# Nanobody variants against a Bacteroidota carbohydrate-binding protein

Target, a carbohydrate-binding protein from Bacteroidota (possibly one domain of it): MSGVQTENCSEGGLNVGWIDAGDWMAYNSINFPASGTYRIEYRVASISGATLSSDLNSGSIQLGQVTIPATGGWQNWTTVSQTVTINAGTYNFGIYAVTGGWNINWFKIYQ

Starting nanobody, numbered sequentially like the target: QVQLVESGGGLVQPGGSLRLSCAASGFTVSDYSMAWFRQAPGKEREGVSWLGFGGYPPTYVDSVKDRFTISRHNANNTVYLQMNMLKPEDTAIYYCAANSRGILRRSGRGYAYWGQGTQVTVSS

A model of the two together, with the target as the first chain:
């Protein structure tokens, strides 16, 4: 499986932590080279569990919600994923904090 | 060169209305998350309204909810803040802010581009 995009999520040289409800991560110019099924993985941690939502073009294409399980620690990383069908093109990719209380290290998009 | 220029501030009586404009150049506003912040004399800067790339509903600080409306107008590359039912406590310098990558915090951390601000004074 070839990776389409890998992004290390960083703030001041560290992973993105202390995510609160309503925070939003934006990544412009993400290219999906072929129409079809993609898997998106998120490397995340949350003491109590959380929910993220993802989208293309600032929410005009909703990709759905993904549950982050309680991992018991801010650095107890796990990988969660979603499977989506996307038409070829270049999009702005967004990750929205439906609830707070989580950290993210990276995301990867595969075809 | 990315630039944000606010306008539309001024002196208004309580209960009045103003519309602030944030004209953007060097980028397309539909590709950026946009927000309004304000800073009253002697106070810390606070978030007022947040608008994602487009599809998410805008959000507002509780004190302005139902009175202020943020909107994005792609044809003129401008973001507006319509302010109705203005109160003396709305007196502040209002700033437009933007970014297109990374985490964007409701406090303003993560916004890379800021305008110079426009003064809003609500007084009789």
């Amino acid at each position: 499986m070839s990776g389409v995009q890998t992004e290390n999520c960083s703030e001041g040289g560290l992973n993105v932590g202390w995510i609160d409800a309503g925070d939003w991560m934006a990544y412009n110019s993400i290219n999906f080279p072929a129409s079809g099924t993609y898997r998106i993985e998120y490397r995340v941690a949350s003491i109590s569990g959380a929910t993220l939502s993802s989208d293309l073009n600032s929410g005009s294409i909703q990709l759905g919600q993904v549950t982050i399980p309680a991992t018991g620690g801010w650095q107890n990383w796990t990988t969660v994923s979603q499977t989506v069908t996307i038409n070829a093109g270049t999009y702005n990719f967004g990750i929205y904090a439906v609830t707070g209380g989580w950290n993210i290290n990276w995301f990867k998009i595969y075809q | 060169q990315v630039q944000l220029v606010e306008s539309g501030g001024g002196l208004v009586q309580p209960g009045g209305s103003l519309r602030l404009s944030c004209a953007a150049s060097g980028f397309t506003v539909s590709d950026y998350s946009m927000a309004w912040f304000r800073q009253a004399p002697g106070k810390e800067r606070e978030g007022v309204s947040w608008l994602g790339f487009g599809g998410y509903p805008p959000t507002y600080v509780d004190s302005v909810k139902d009175r202020f409306t943020i909107s994005r107008h792609n044809a003129n590359n401008t973001v507006y803040l319509q302010m109705n039912m203005l109160k003396p406590e709305d007196t502040a310098i209002y700033y437009c802010a933007a970014n297109s990558r990374g985490i964007l915090r409701r406090s303003g951390r993560g916004y890379a581009y800021w305008g110079q601000g426009t003064q809003v004074t609500v007084s009789s």

All structures and effects described here are computed, not measured.

## 1. R101→F and G102→L

The template, meaning the best design so far, is at first the starting nanobody. Two CDR3 mutations replace a charged arginine and a flexible glycine with hydrophobic residues. The template has no reliable placement on the target, so neither old residue has known partners.

With both mutations, the complex is predicted to form less readily. The variant cannot be placed either, which leaves the cause open. The template stays.

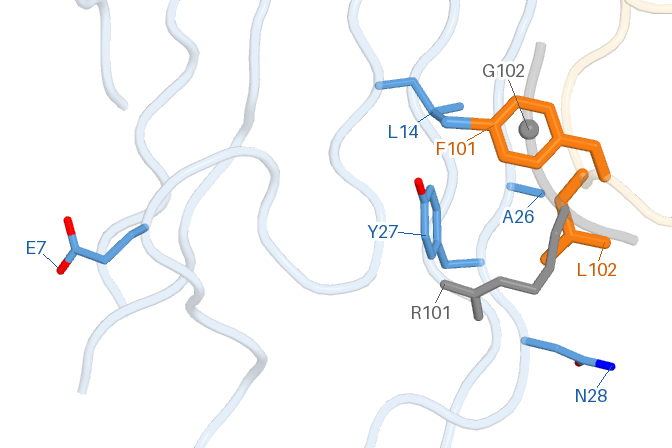
R101→F and G102→L with target E7, L14, A26, Y27 and N28; close-ups show old side chains in gray, new ones in orange and target residues in blue. These views use one predicted model apiece and draw its polar contacts as dashes; some don't hold up in repeat predictions, and the text doesn't count them.

## 2. Y56→P

In CDR2, a tyrosine with no assignable contacts becomes a proline, which restricts the backbone.

For this binder, the mutation is predicted to be roughly binding-neutral. The pose remains undefined, so this says little about what a docked loop needs. Y56 is retained.

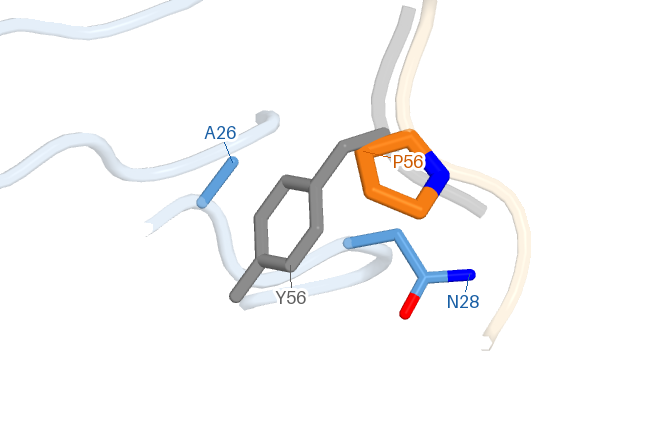
Y56→P with target A26 and N28, the old binder overlaid on the new pose.

## 3. S33→E and R105→V

CDR1 gains a negative charge and CDR3 loses a positive one. Neither old residue has identifiable partners.

The variant is modelled as a compromised binder, still without a dependable pose. A more negative binder might suit this acidic target poorly, but the two effects cannot be separated. Neither mutation is kept.

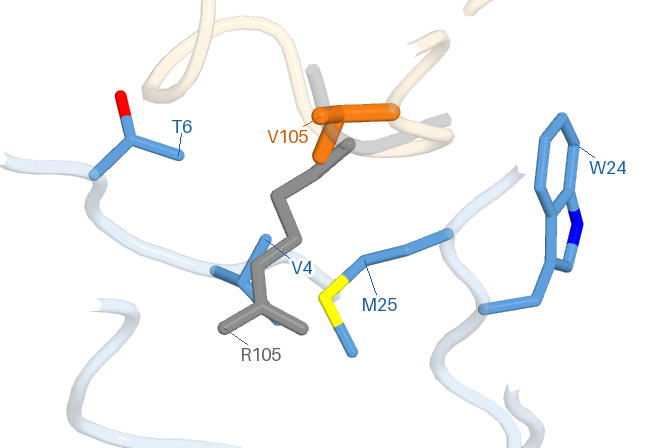
R105→V with target V4, T6, W24 and M25, the old binder overlaid on the new pose.

## 4. S33→A

This mutation removes the hydroxyl from CDR1 S33, whose contacts are unknown.

Once alanine is introduced, binding is expected to improve. A33 forms no consistent contact with the target, so the benefit may be indirect, perhaps through how the neighboring loops settle. The variant becomes the template, and its pose is clear enough to read.

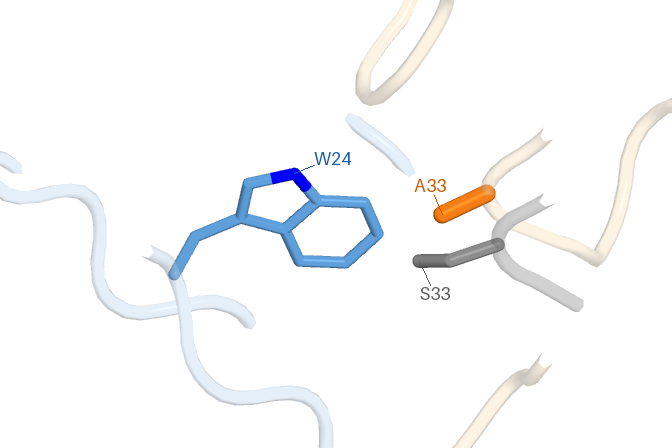
S33→A with target W24.

## 5. R101→L

CDR3 R101, which only grazes target E7, A26 and N28, becomes leucine.

The binder with this mutation falls far short of the template in the prediction and loses its defined pose. The arginine's light contacts hardly account for so large a drop, although its charge near E7 may help hold this particular arrangement. The template is unchanged.

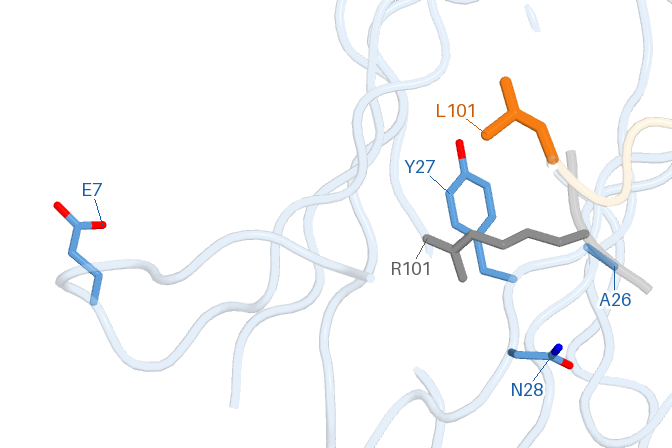
R101→L with target E7, A26, Y27 and N28.

## 6. S30→T and Y56→W

CDR1 S30 brushes target S58. CDR2 Y56 hydrogen-bonds to target S53 and D55 and rests against target D55 and Y96. Both mutations add bulk.

Assessed computationally, the variant performs like the template. The pose shifts: W56 lies against target W24, A26 and S58, T30 has no lasting partner, and binder F53 moves from target W24 to N28. The new packing may simply offset the lost contacts. Neither mutation is carried forward.

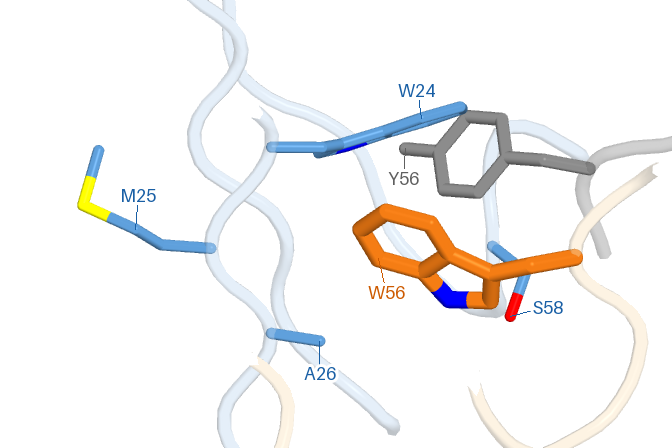
Y56→W with target W24, M25, A26 and S58, the old binder overlaid on the new pose.

## 7. L104→E

CDR3 L104, here replaced by glutamate, leans on target W24 and shares a main-chain hydrogen bond with it.

With this mutation, the complex is expected to form less readily, and the binder no longer docks convincingly. A carboxylate is probably a poor substitute for leucine beside an indole ring, especially with target D23 next in the strand. L104 stays.

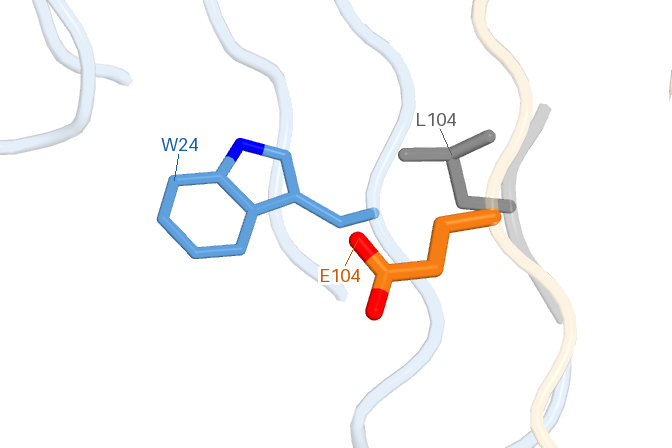
L104→E with target W24.

## 8. G55→L

CDR2 G55, which makes faint contact with target S58, G59 and Q62, becomes leucine.

For this binder, the mutation is predicted to hinder binding severely, and no trustworthy pose remains. The loop may need a backbone shape that favors glycine, or there may be no room for a side chain. G55 stays.

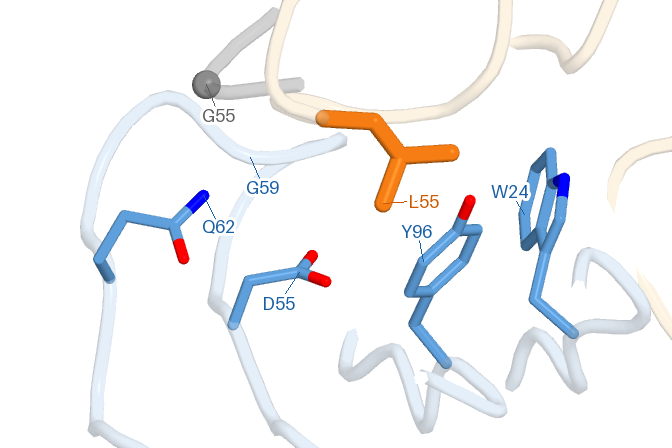
G55→L with target W24, D55, G59, Q62 and Y96, the variant overlaid on the earlier design's pose.

## 9. A33→E and G102→S

CDR1 A33 has no regular partner on the target, while CDR3 G102 forms a main-chain hydrogen bond with target A26. Both become polar.

The variant is modelled as a badly compromised binder with an uncertain placement. Glutamate at 33 has now appeared in two weakened variants, but always with a second mutation, so it is only a suspect. Both mutations are dropped.

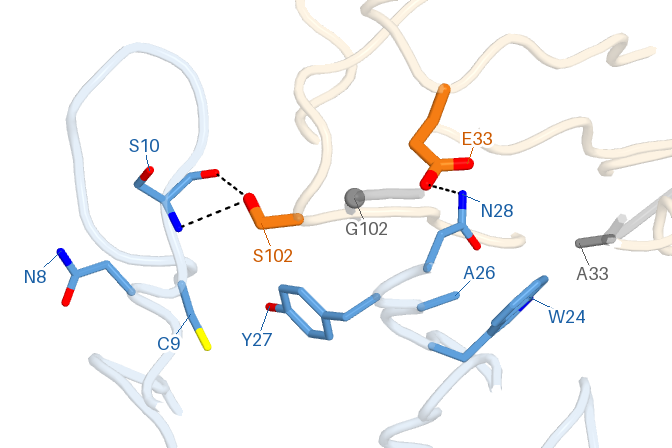
A33→E and G102→S with target N8, C9, S10, W24, A26, Y27 and N28.

## 10. G52→L and R101→L

CDR2 G52 just reaches target W24, and CDR3 R101 skims target E7, A26 and N28. Both become leucine.

When the two are introduced together, predicted binding improves. L52 nestles against target W24 and A26, L101 has no persistent contact, and the pose shifts. Binder F53 trades target W24 for N28, binder Y56 trades packing against target Y96 for A26, and the backbone of binder G54 hydrogen-bonds to target N92. Binder I103 leaves target E11.

R101→L alone was strongly unfavorable on this same template, so its effect depends on context. L52 plausibly supports a pose that no longer needs the arginine, though it is never tested alone. Both mutations enter the template.

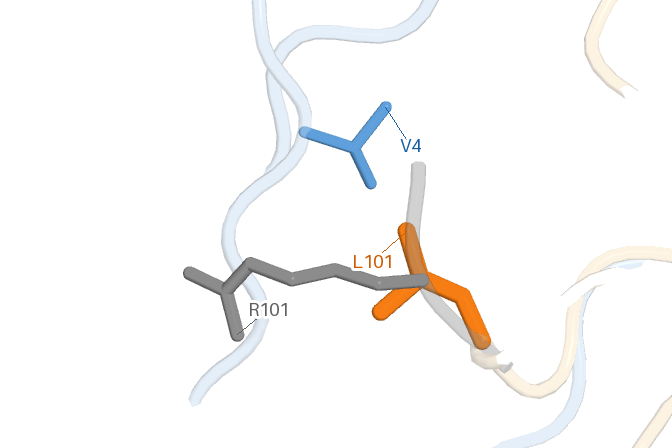
R101→L with target V4, the old binder overlaid on the new pose.

## 11. G102→L

Leucine replaces CDR3 G102, whose backbone still hydrogen-bonds to that of target A26.

The binder with this mutation is predicted to underperform the template by a wide margin, and its pose becomes unreliable. A branched, hydrophobic side chain may fit badly where the two backbones meet. The mutation is discarded.

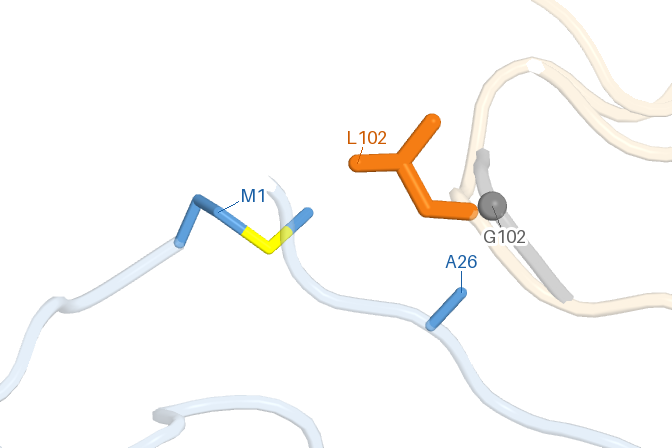
G102→L with target M1 and A26.

## 12. R106→T and S107→G

In CDR3, R106 sits against target G22 and makes a backbone hydrogen bond to target D23, while S107 lightly touches target D20. Both side chains shrink.

On computed assessment, the variant underperforms the template. T106 keeps the old contacts and adds hydrogen bonds to target D23 and the backbone of A21, while G107 still grazes D20. In CDR2, however, Y56 loses its hydrogen bonds to target D55 and the G94 backbone, and P57 comes off target W24.

Those losses, or the missing positive charge near acidic residues, may outweigh the local gains. The template stands.

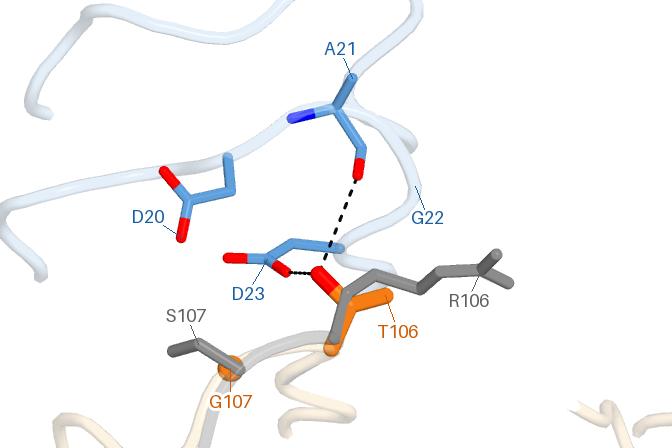
R106→T and S107→G with target D20, A21, G22 and D23.

## 13. G102→N

CDR3 G102, joined main chain to main chain with target A26, now receives a short amide side chain.

With asparagine, the complex is predicted to form more readily. N102 preserves the hydrogen bond and also presses against A26. Binder Y56 gains a hydrogen bond to target N28, and binder S107 gains one to target D20. Meanwhile, binder L52 and F53 release A26, and binder G54 loses a backbone hydrogen bond to target S58.

Asparagine is close to leucine in size, so its polarity and flat amide probably explain the contrast. This variant is the new template.

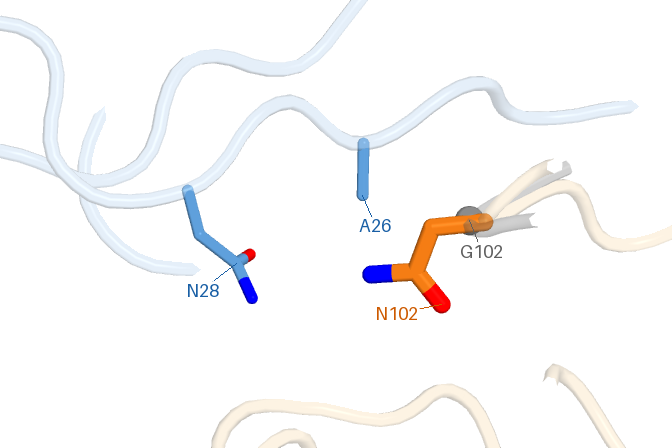
G102→N with target A26 and N28.

## 14. N102→Q

CDR3 N102 touches target A26 and hydrogen-bonds to it through the backbone. Glutamine lengthens the side chain by one methylene.

For this binder, the extension is expected to hinder binding. Q102 makes the same contacts, so they do not explain the decline. The longer chain may cost more to immobilize while gaining nothing. N102 stays.

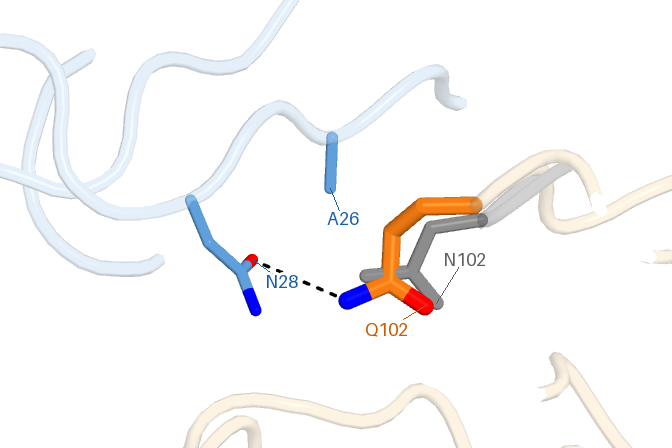
N102→Q with target A26 and N28.

## 15. R106→Y

Tyrosine replaces CDR3 R106, which lies against target G22 and makes a backbone hydrogen bond to target D23.

The variant is modelled as a much poorer binder. Y106 retains both contacts, and binder R105 even gains packing against D23, so the contacts offer no explanation. Both tyrosine and the earlier threonine remove a positive charge near target D20 and D23, which suggests that the charge matters. R106 stays.

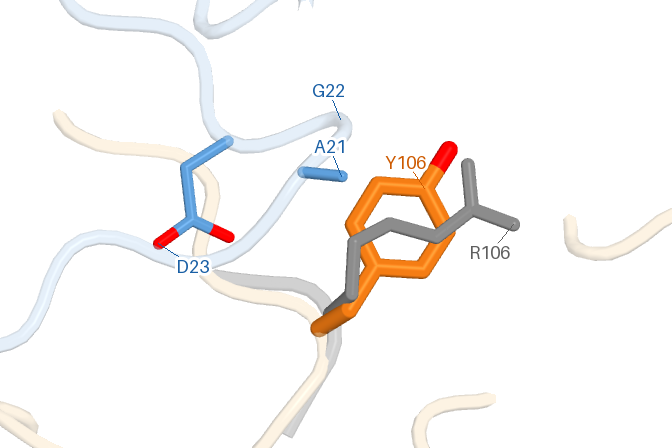
R106→Y with target A21, G22 and D23.

## 16. L104→F

In the current template, CDR3 L104 engages target W24 only through a main-chain hydrogen bond. Phenylalanine puts an aromatic ring here.

If the ring is introduced, binding is predicted to weaken sharply. F104 keeps the bond and contacts W24 with added packing, but the pose shifts. Although binder R105 settles against target D23, binder R106 loses both G22 and D23, and binder Y56 loses its hydrogen bond to target N28. Fitting the ring seems to pull other residues out of place. L104 stays.

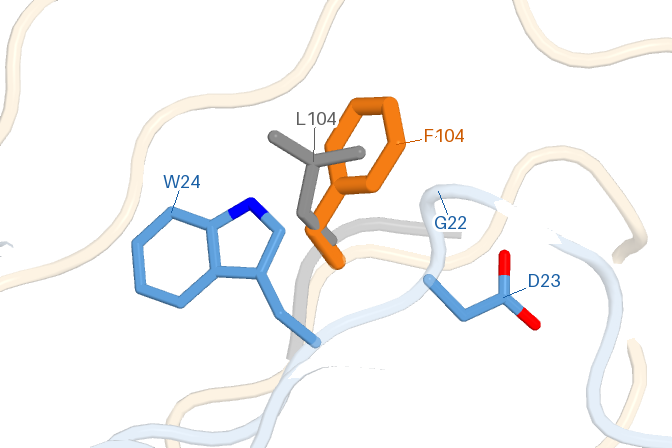
L104→F with target G22, D23 and W24.

## 17. G108→A

CDR3 G108, which has no consistent contact with the target, gains a methyl group.

The binder with this mutation is predicted to outbind the template. A108 also stays clear of the target, but binder N99 gains a hydrogen bond to target E11, while binder S107 loses its bond to D20. Alanine may narrow the range of shapes the loop can adopt. The mutation is kept.

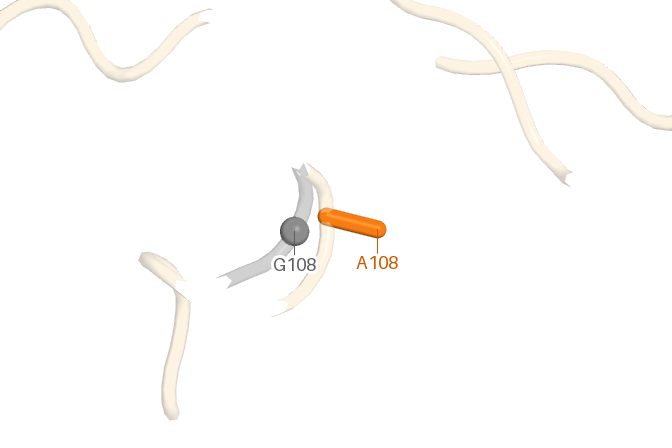
G108→A, with no target residue near enough to be drawn.

## What the predictions favor

The best design carries S33→A, G52→L, R101→L, G102→N and G108→A. It is predicted to bind far better than the starting nanobody, with moderate confidence in the modelled interface.

Final sequence: QVQLVESGGGLVQPGGSLRLSCAASGFTVSDYAMAWFRQAPGKEREGVSWLLFGGYPPTYVDSVKDRFTISRHNANNTVYLQMNMLKPEDTAIYYCAANSLNILRRSARGYAYWGQGTQVTVSS

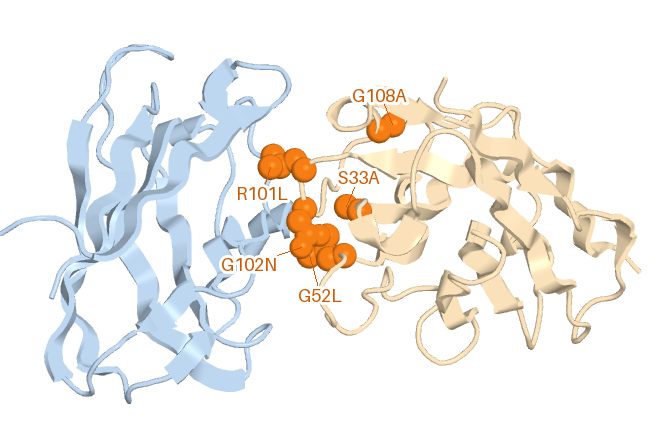
The final complex, with the target in pale blue, the binder in pale orange and side chains that differ from the start as orange spheres.

The predictions favor a CDR3 that runs along the target's G22–A26 strand. Binder N102 and L104 form main-chain hydrogen bonds with A26 and W24, and I103 between them rests on target M25. Position 102 does best with a short amide, and position 104 with a medium aliphatic side chain.

The target's acidic residues appear to suit arginines. Binder R105 forms salt bridges with E11 and D23 and hydrogen-bonds to the backbones of G17 and W18, though it is never mutated alone. Binder R106 contacts G22 and D23, while binder N99 and L101 meet target E11.

From CDR2, Y56 covers target A26, S58 and N92 and hydrogen-bonds to N28, a role that fits a polar aromatic residue. Alanines at binder positions 33 and 108 seem to help indirectly, and leucine at 101 is favored only alongside L52.

The changes to avoid, on these predictions, are leucine or glutamine at binder position 102, glutamate or phenylalanine at 104, loss of the arginine at 106, leucine in place of G55 and, less certainly, glutamate at 33.